A tyrosine on a loop of the target, an ASCH domain-containing protein from Actinomycetes, was the landmark of this site. A 79-residue minibinder gathered side chains from several helices around it, while its N-terminus reached toward other aromatic residues and its first helix faced a patch of glutamates.

Target sequence: MTDLPIVEFAYPGPLRDTLVAAVLSGAKTSTASLLAQYTDEELPRVGERGAVVNSTGAVVGVIETTAVDVVALSDVPLQHALDEGEGYTDVAQWRAGHERFWQSVEVREELGNPNFTVNDDTQVVLERFELA

Starting binder: MRSNAEKVLRRYAKRYDKSKELDEEGREEYRLKLFEDLVRILLENEADAEGARILAKKIGFSEEDVERVLEIYEELKSQ

In silico complex, binder last:
Amino acid sequence: MTDLPIVEFAYPGPLRDTLVAAVLSGAKTSTASLLAQYTDEELPRVGERGAVVNSTGAVVGVIETTAVDVVALSDVPLQHALDEGEGYTDVAQWRAGHERFWQSVEVREELGNPNFTVNDDTQVVLERFELA
Amino acid sequence: MRSNAEKVLRRYAKRYDKSKELDEEGREEYRLKLFEDLVRILLENEADAEGARILAKKIGFSEEDVERVLEIYEELKSQ
């Protein structure tokens, strides 16, 4: 087994398979998360590597972080949305999808706030990476 | 979207282990709610049935409880 931290895109199933294929082809080079999700964790650092797993749990690639930026939700650039490799064609579409996820049961449980919502000032962590 | 499935695994493993402190009736009731909550997260995130099985095993559910999760998965998916 590799000593690298495991990187998981989505949950096992067709969505993970699609996202992992996008990473391996180079179509997916960015991801976003809430700064609030890092309360007890350090942000990723440029140069850090992670082992990407597929839906069966097998390691299928290694990615290396090439940039980390913390920005307001309203400042997320179009290129980030395009590079997430999830088929978004503009920032509004990207934002609508991410707002839905960040206000989901999973994220609200993680944050301990059943009424959690996002807005223009919400701080998001934009991470860029490339296949190593 | 990058998920934080590891956090969900740790949280649900802790809840499952804590349920062992309950009497049989309380444990059954608590675990059914736990499985329903987990399945809702899995369906929200488009996990398939095999993905649900893999995650339930990683959490440390007994074989019987993995099958319970899959039954609930199919029930809630059909709604």

All structures and effects on binding described here came from computational prediction, not laboratory measurement. Each mutant was made from the incumbent, the best design up to that point. Substitutions always refer to the binder, and target residues, such as that tyrosine, Y11, are identified as the target's.

## Mutant 1: M1→F, E46→I, D48→L

Against the starting design, M1→F, E46→I and D48→L were predicted to leave a far poorer binder. M1 had rested against target H98 and F101, its backbone hydrogen-bonded to target E86, while loop residues E46 and D48 lay by target P14. The mutant could not be placed reliably, so its new contacts were unknown.

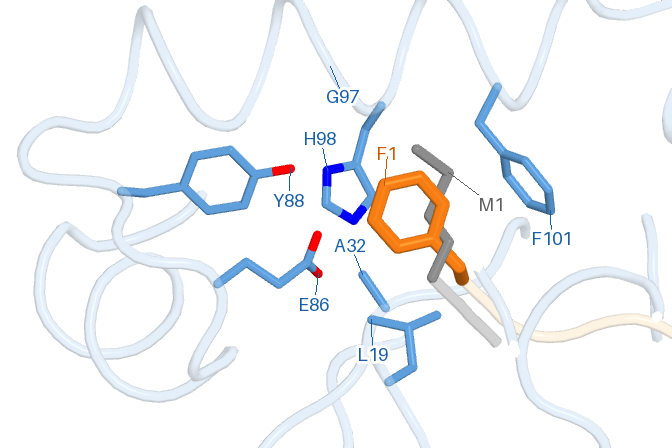
M1→F near target E86, H98 and F101, with the old side chain gray, the new one orange and target residues blue. Only one of the repeated predictions is pictured each time, with dashes for its possible hydrogen bonds; the description keeps to bonds found in a majority of the models.

## Mutant 2: I41→T, N45→H, G51→P

With I41→T, N45→H and G51→P, predicted affinity fell steeply. In helix 2, I41 had leaned on target V105 and E106, and N45 had touched target Y11 while hydrogen-bonding to target E106. No dependable complex emerged. Disturbing those contacts, or straining helix 3 with proline, could have been responsible.

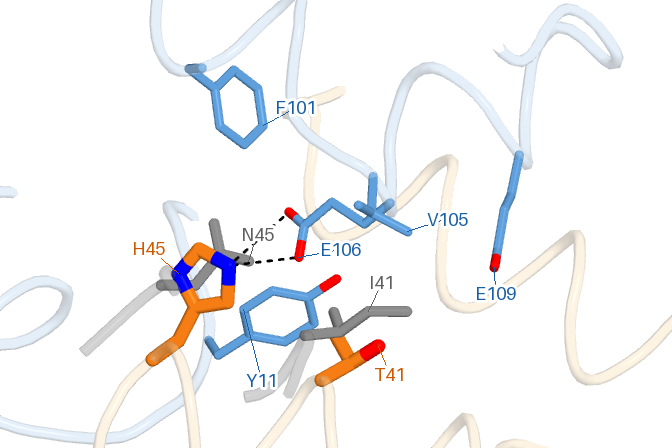
N45→H and I41→T beside target Y11, V105 and E106.

## Mutant 3: R2→F, D37→R, I41→R

Modelling R2→F, D37→R and I41→R suggested much poorer binding. Reversing the charge of D37 might have eased repulsion from target E109, but phenylalanine could not keep R2's salt bridge to target E127, and arginine put charge where I41 had met target V105. The binding geometry was left uncertain.

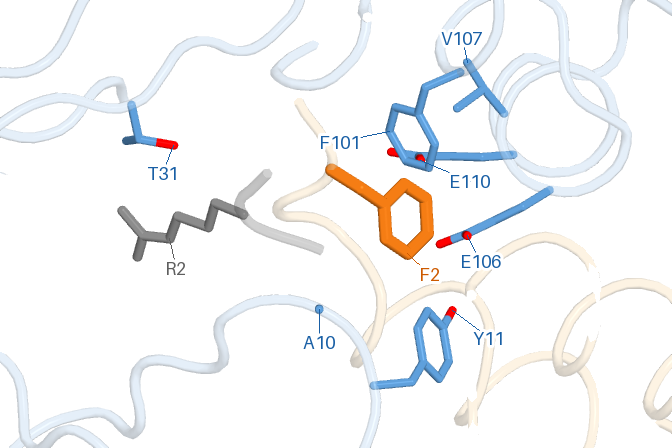
R2→F, laid onto the earlier design's pose, near target A10, Y11 and T31.

## Mutant 4: M1→I, A5→P

In brief, the prediction for M1→I with A5→P was far better. I1 stayed against target H98 and F101, and its backbone now hydrogen-bonded to target E84 and H98 as well as E86. P5 kept alanine's contact with target Y11 and added target E8. Proline often suits a helix's first turn and may have steadied the N-terminus, though neither substitution was tested alone. This mutant became the incumbent.

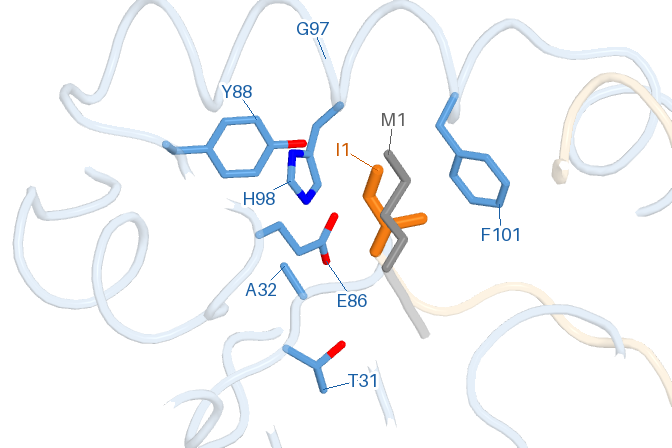
M1→I among target E86, Y88, H98 and F101.

## Mutant 5: S3→H, E46→V, A47→Y

Following S3→H, E46→V and A47→Y, the binder was expected to hold far less tightly. S3 had nestled against target Y11 and F101, E46 had met target L15, and A47 had grazed target Y11 and P12. The new rings may have crowded that loop, but there was no trustworthy placement to confirm it.

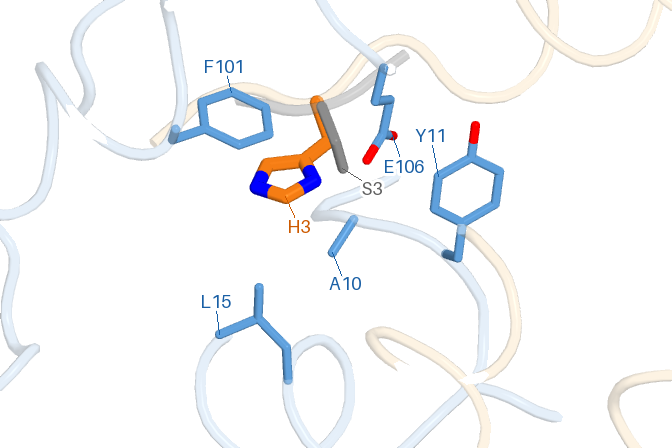
S3→H near target A10, Y11 and F101.

## Mutant 6: I1→M, S3→I

Applied to the incumbent, I1→M and S3→I were predicted to be detrimental. M1 preserved isoleucine's contacts, I3 added target A10, and R2's backbone gained hydrogen bonds to target T31 and A32. However, N4 lost its backbone hydrogen bond to target E106, and I41 left target V105. Gains near a substitution could evidently come with losses elsewhere.

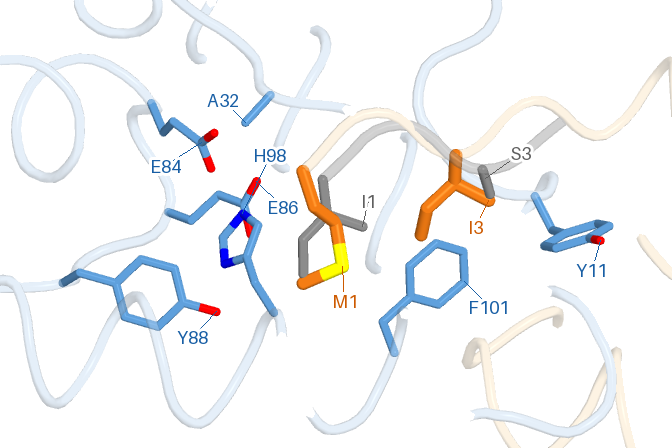
I1→M and S3→I with target Y11, H98 and F101.

## Mutant 7: R11→Y, E46→L

Compared with the incumbent, R11→Y and E46→L were predicted to make a much poorer binder. R11, in helix 1, had lain along target E109 and E110, forming a salt bridge with the former, and E46 had touched target L15. Tyrosine could not supply that positive charge, a plausible cost, although the mutant's position was unresolved.

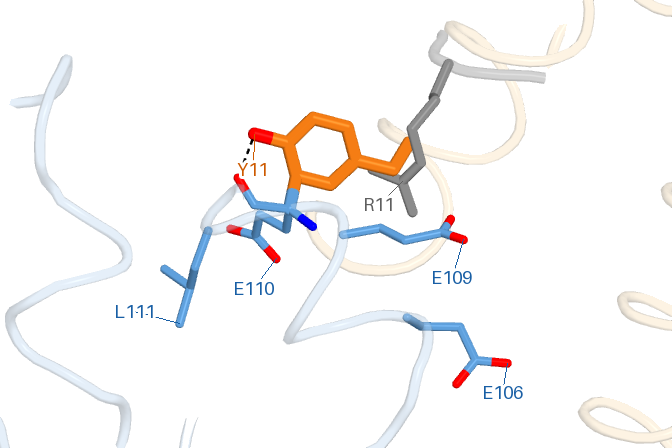
R11→Y facing target E106, E109 and E110.

## Mutant 8: I1→M, I72→A

With I1→M and I72→A, computed affinity dropped sharply. The backbone of residue 1 exchanged its hydrogen bonds to target E84, E86 and H98 for others to target A10, T31 and A32, and S3 left target F101. Position 72, in helix 4, had no lasting target contact either way, so any effect from it was presumably indirect.

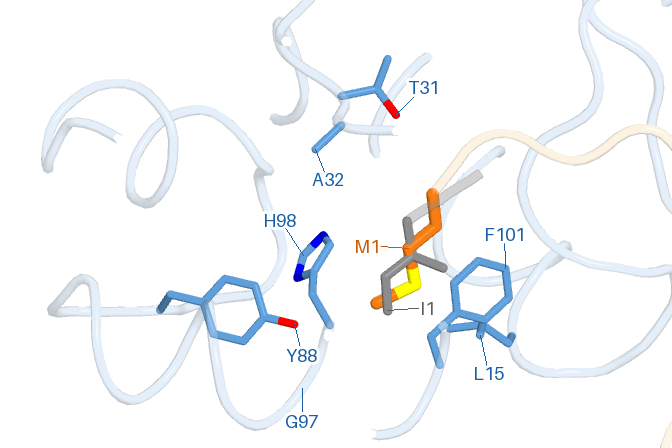
I1→M near target T31, A32, H98 and F101.

## Mutant 9: E6→K, L55→W

Evaluating E6→K and L55→W pointed to far weaker predicted binding. E6 had only brushed target E8, whereas L55, in helix 3, had sat against target Y11. Tryptophan may have been too bulky there, but no reliable arrangement was found to show this.

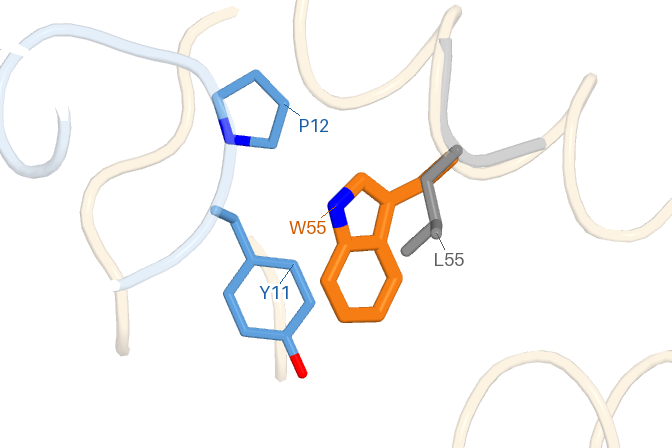
L55→W, laid onto the earlier design's pose, beside target Y11 and P12.

## Mutant 10: I1→T, I41→L, L55→R

The computed verdict on I1→T, I41→L and L55→R was far worse. Threonine offered less nonpolar surface for target H98 and F101, leucine reshaped helix 2's contact face, and arginine replaced a hydrophobic neighbour of target Y11. Without a credible complex, these possible costs could not be weighed.

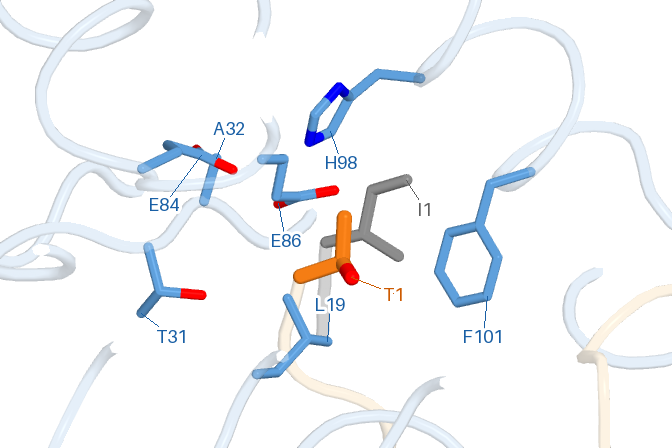
I1→T among target E84, E86, H98 and F101.

## Mutant 11: P5→S, R11→K

After P5→S and R11→K, the binder was predicted to bind much less tightly. S5 hydrogen-bonded to target E8 but gave up proline's contact with target Y11. K11 retained the salt bridge to target E109 without lying along it and E110 as arginine had. I1 also lost its backbone hydrogen bonds to target E84 and H98, and the new polar contacts apparently did not compensate.

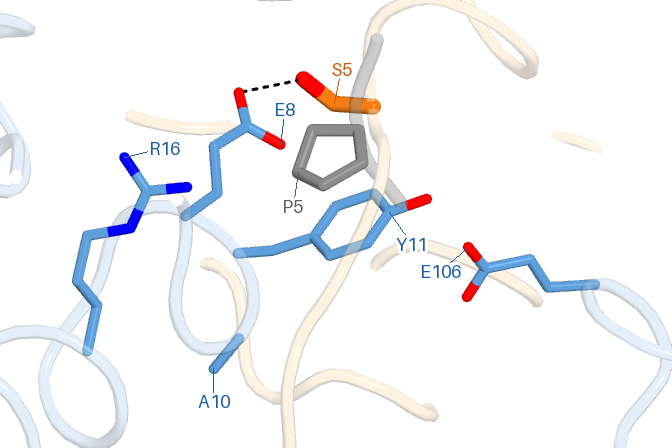
P5→S beside target E8, A10 and Y11.

## Mutant 12: P5→A, K7→R

In this binder, P5→A and K7→R were predicted to harm binding. R7 kept lysine's salt bridges to target E41 and E110 and added packing against target Q37, while A5 lost target E8. I1's backbone let go of target E84, E86 and H98, suggesting that the N-terminus had shifted.

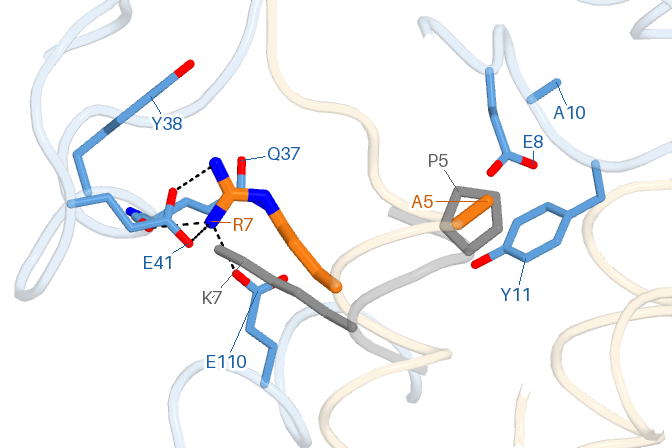
K7→R and P5→A with target E8, Q37, E41 and E110.

## Mutant 13: V8→L, L55→Y

Against the incumbent, V8→L and L55→Y left a far poorer binder in the prediction. V8 had fitted against target E106, and L55 against target Y11. Both replacements were larger, so crowding was plausible, but the mutant had no well-defined binding mode to inspect.

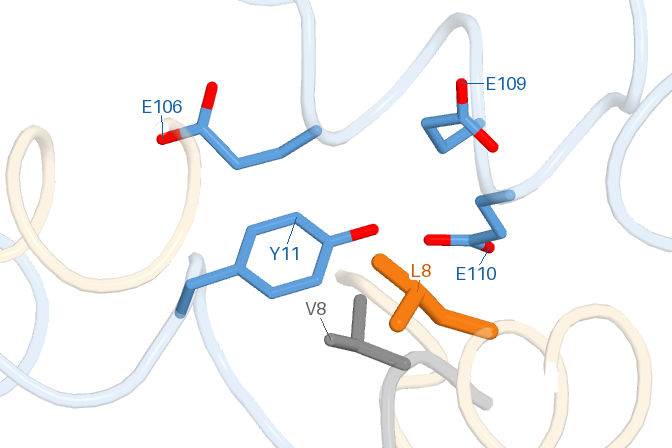
V8→L near target Y11, E106 and E109.

## Mutant 14: I1→Y, R11→L

With I1→Y and R11→L, modelled affinity fell a long way. Y1 still touched target H98 and F101 but lacked the backbone hydrogen bond to that histidine. L11 reached target E109 without a salt bridge and lost target E110. As in mutant 7, removing a positive charge beside these glutamates may have contributed.

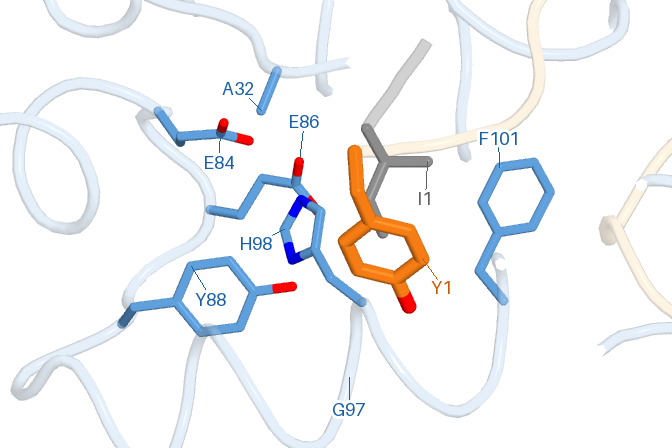
I1→Y among target E84, E86, H98 and F101.

## Mutant 15: I1→M, L9→Y, L55→V

Modelling I1→M, L9→Y and L55→V suggested better binding. L9 had made no steady contact, but Y9 reached target Y11 from helix 1, while position 55 switched from target Y11 to P12. M1 matched isoleucine's contacts. The added ring and smaller valine may have complemented each other around the target's tyrosine, though no substitution was isolated. All three passed into the new incumbent.

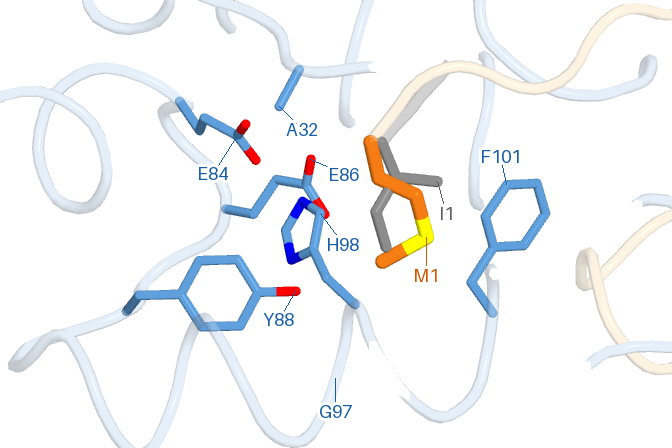
I1→M among target E84, E86, H98 and F101.

## Mutant 16: K7→R, I54→S

In a word, the prediction for K7→R with I54→S was neutral. R7 again kept its salt bridges and leaned on target Q37, whereas S54 gave up isoleucine's contact with target P12. R10 gained a salt bridge to target E41, and N4 lost its backbone hydrogen bond to target E106. These changes may have roughly cancelled, and the incumbent stayed.

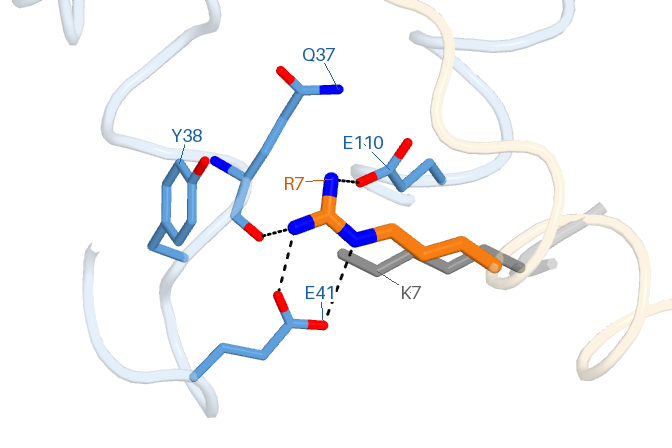
K7→R beside target Q37, Y38, E41 and E110.

## Mutant 17: P5→A, K7→R

Following P5→A and K7→R, the binder was expected to bind about as tightly as the incumbent, which was retained. The local changes repeated those of mutant 12, but this time residue 1 kept its backbone hydrogen bonds. That difference might explain why the same pair was tolerated in this background.

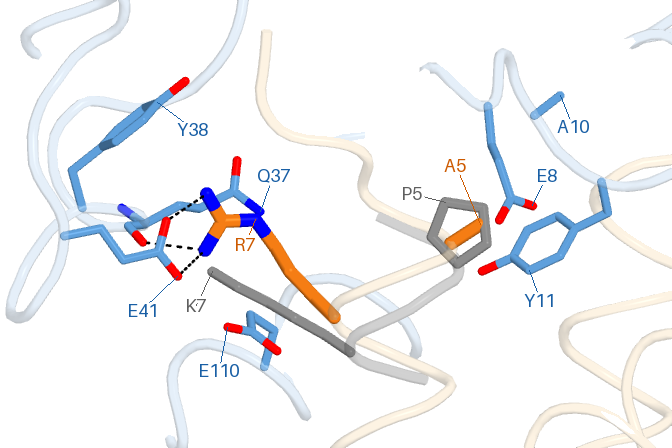
K7→R and P5→A with target Y11, Q37, E41 and E110.

## Mutant 18: R2→K, S3→I

Applied together, R2→K and S3→I were predicted to benefit binding. K2 preserved the salt bridge to target E127, settled against target T31 and S33, and hydrogen-bonded to target Y38, while its backbone bonded to target T31 and A32. Where serine had touched only target Y11, I3 also reached target A10 and F101. Since S3→I had also appeared in the poorer mutant 6, the gain probably depended on lysine or on the changed background. Both substitutions were carried forward.

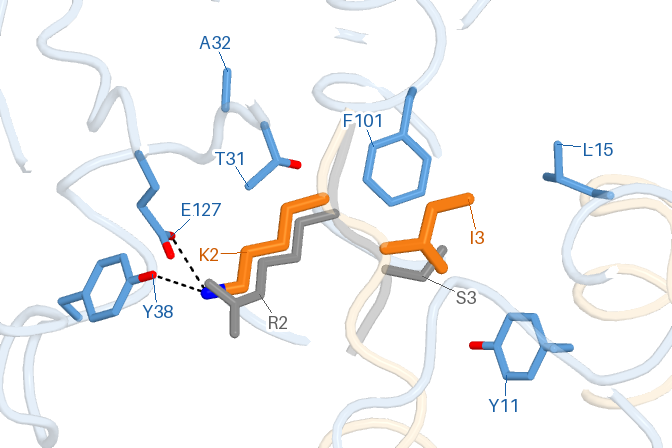
R2→K and S3→I with target Y11, T31, Y38, F101 and E127.

## Mutant 19: R11→K, Y12→F, I54→V

Relative to the incumbent, R11→K, Y12→F and I54→V were predicted to give a poorer binder. K11 kept only the salt bridge to target E109, F12 lacked the hydroxyl that had bonded to that glutamate, and R15's salt bridge to it disappeared too. V54 still touched target P12. These conservative substitutions seemed to have worn away the polar network around target E109.

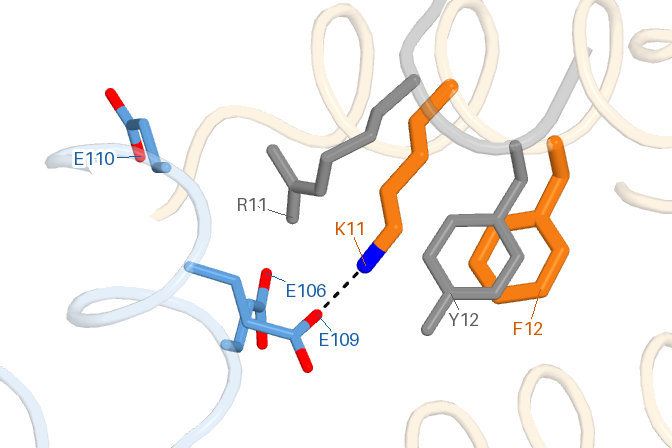
R11→K and Y12→F facing target E106, E109 and E110.

## The final design and the target's preferences

Mutant 18 was the best overall, predicted to bind far better than the start. It carried R2→K, S3→I, A5→P, L9→Y and L55→V, with position 1 back at methionine.

Final binder: MKINPEKVYRRYAKRYDKSKELDEEGREEYRLKLFEDLVRILLENEADAEGARIVAKKIGFSEEDVERVLEIYEELKSQ

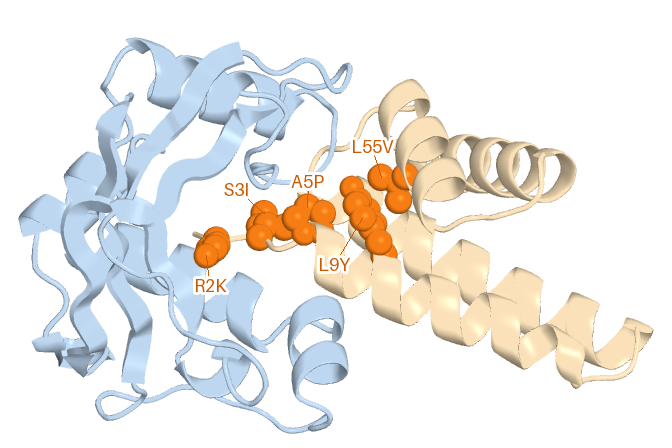
The whole final complex, with the target pale blue, the binder pale orange and side chains that differ from the start as orange spheres.

The predictions favored a closely fitted N-terminus: methionine or isoleucine at position 1 against target H98 and F101, with its backbone bonded to target E84, E86 and H98. In the best design, lysine at 2 reached target E127 and isoleucine at 3 spanned target Y11 and F101. Around target Y11, the preferred surface was largely nonpolar, built from binder P5, Y9, I41 and L42, with N45 adding a hydrogen bond to target E106. The acidic patch of target E41, E109 and E110 was best met by positive charges and hydrogen-bond donors: lysine or arginine at 7, arginine at 10, 11 and 15, and tyrosine at 12.

The predictions disfavored mutants with aromatic or polar residues at position 1, replacements for binder R11, or tryptophan, tyrosine or arginine at 55. Because substitutions always came in groups, these were preferences among combinations, and no single side chain was shown to be essential.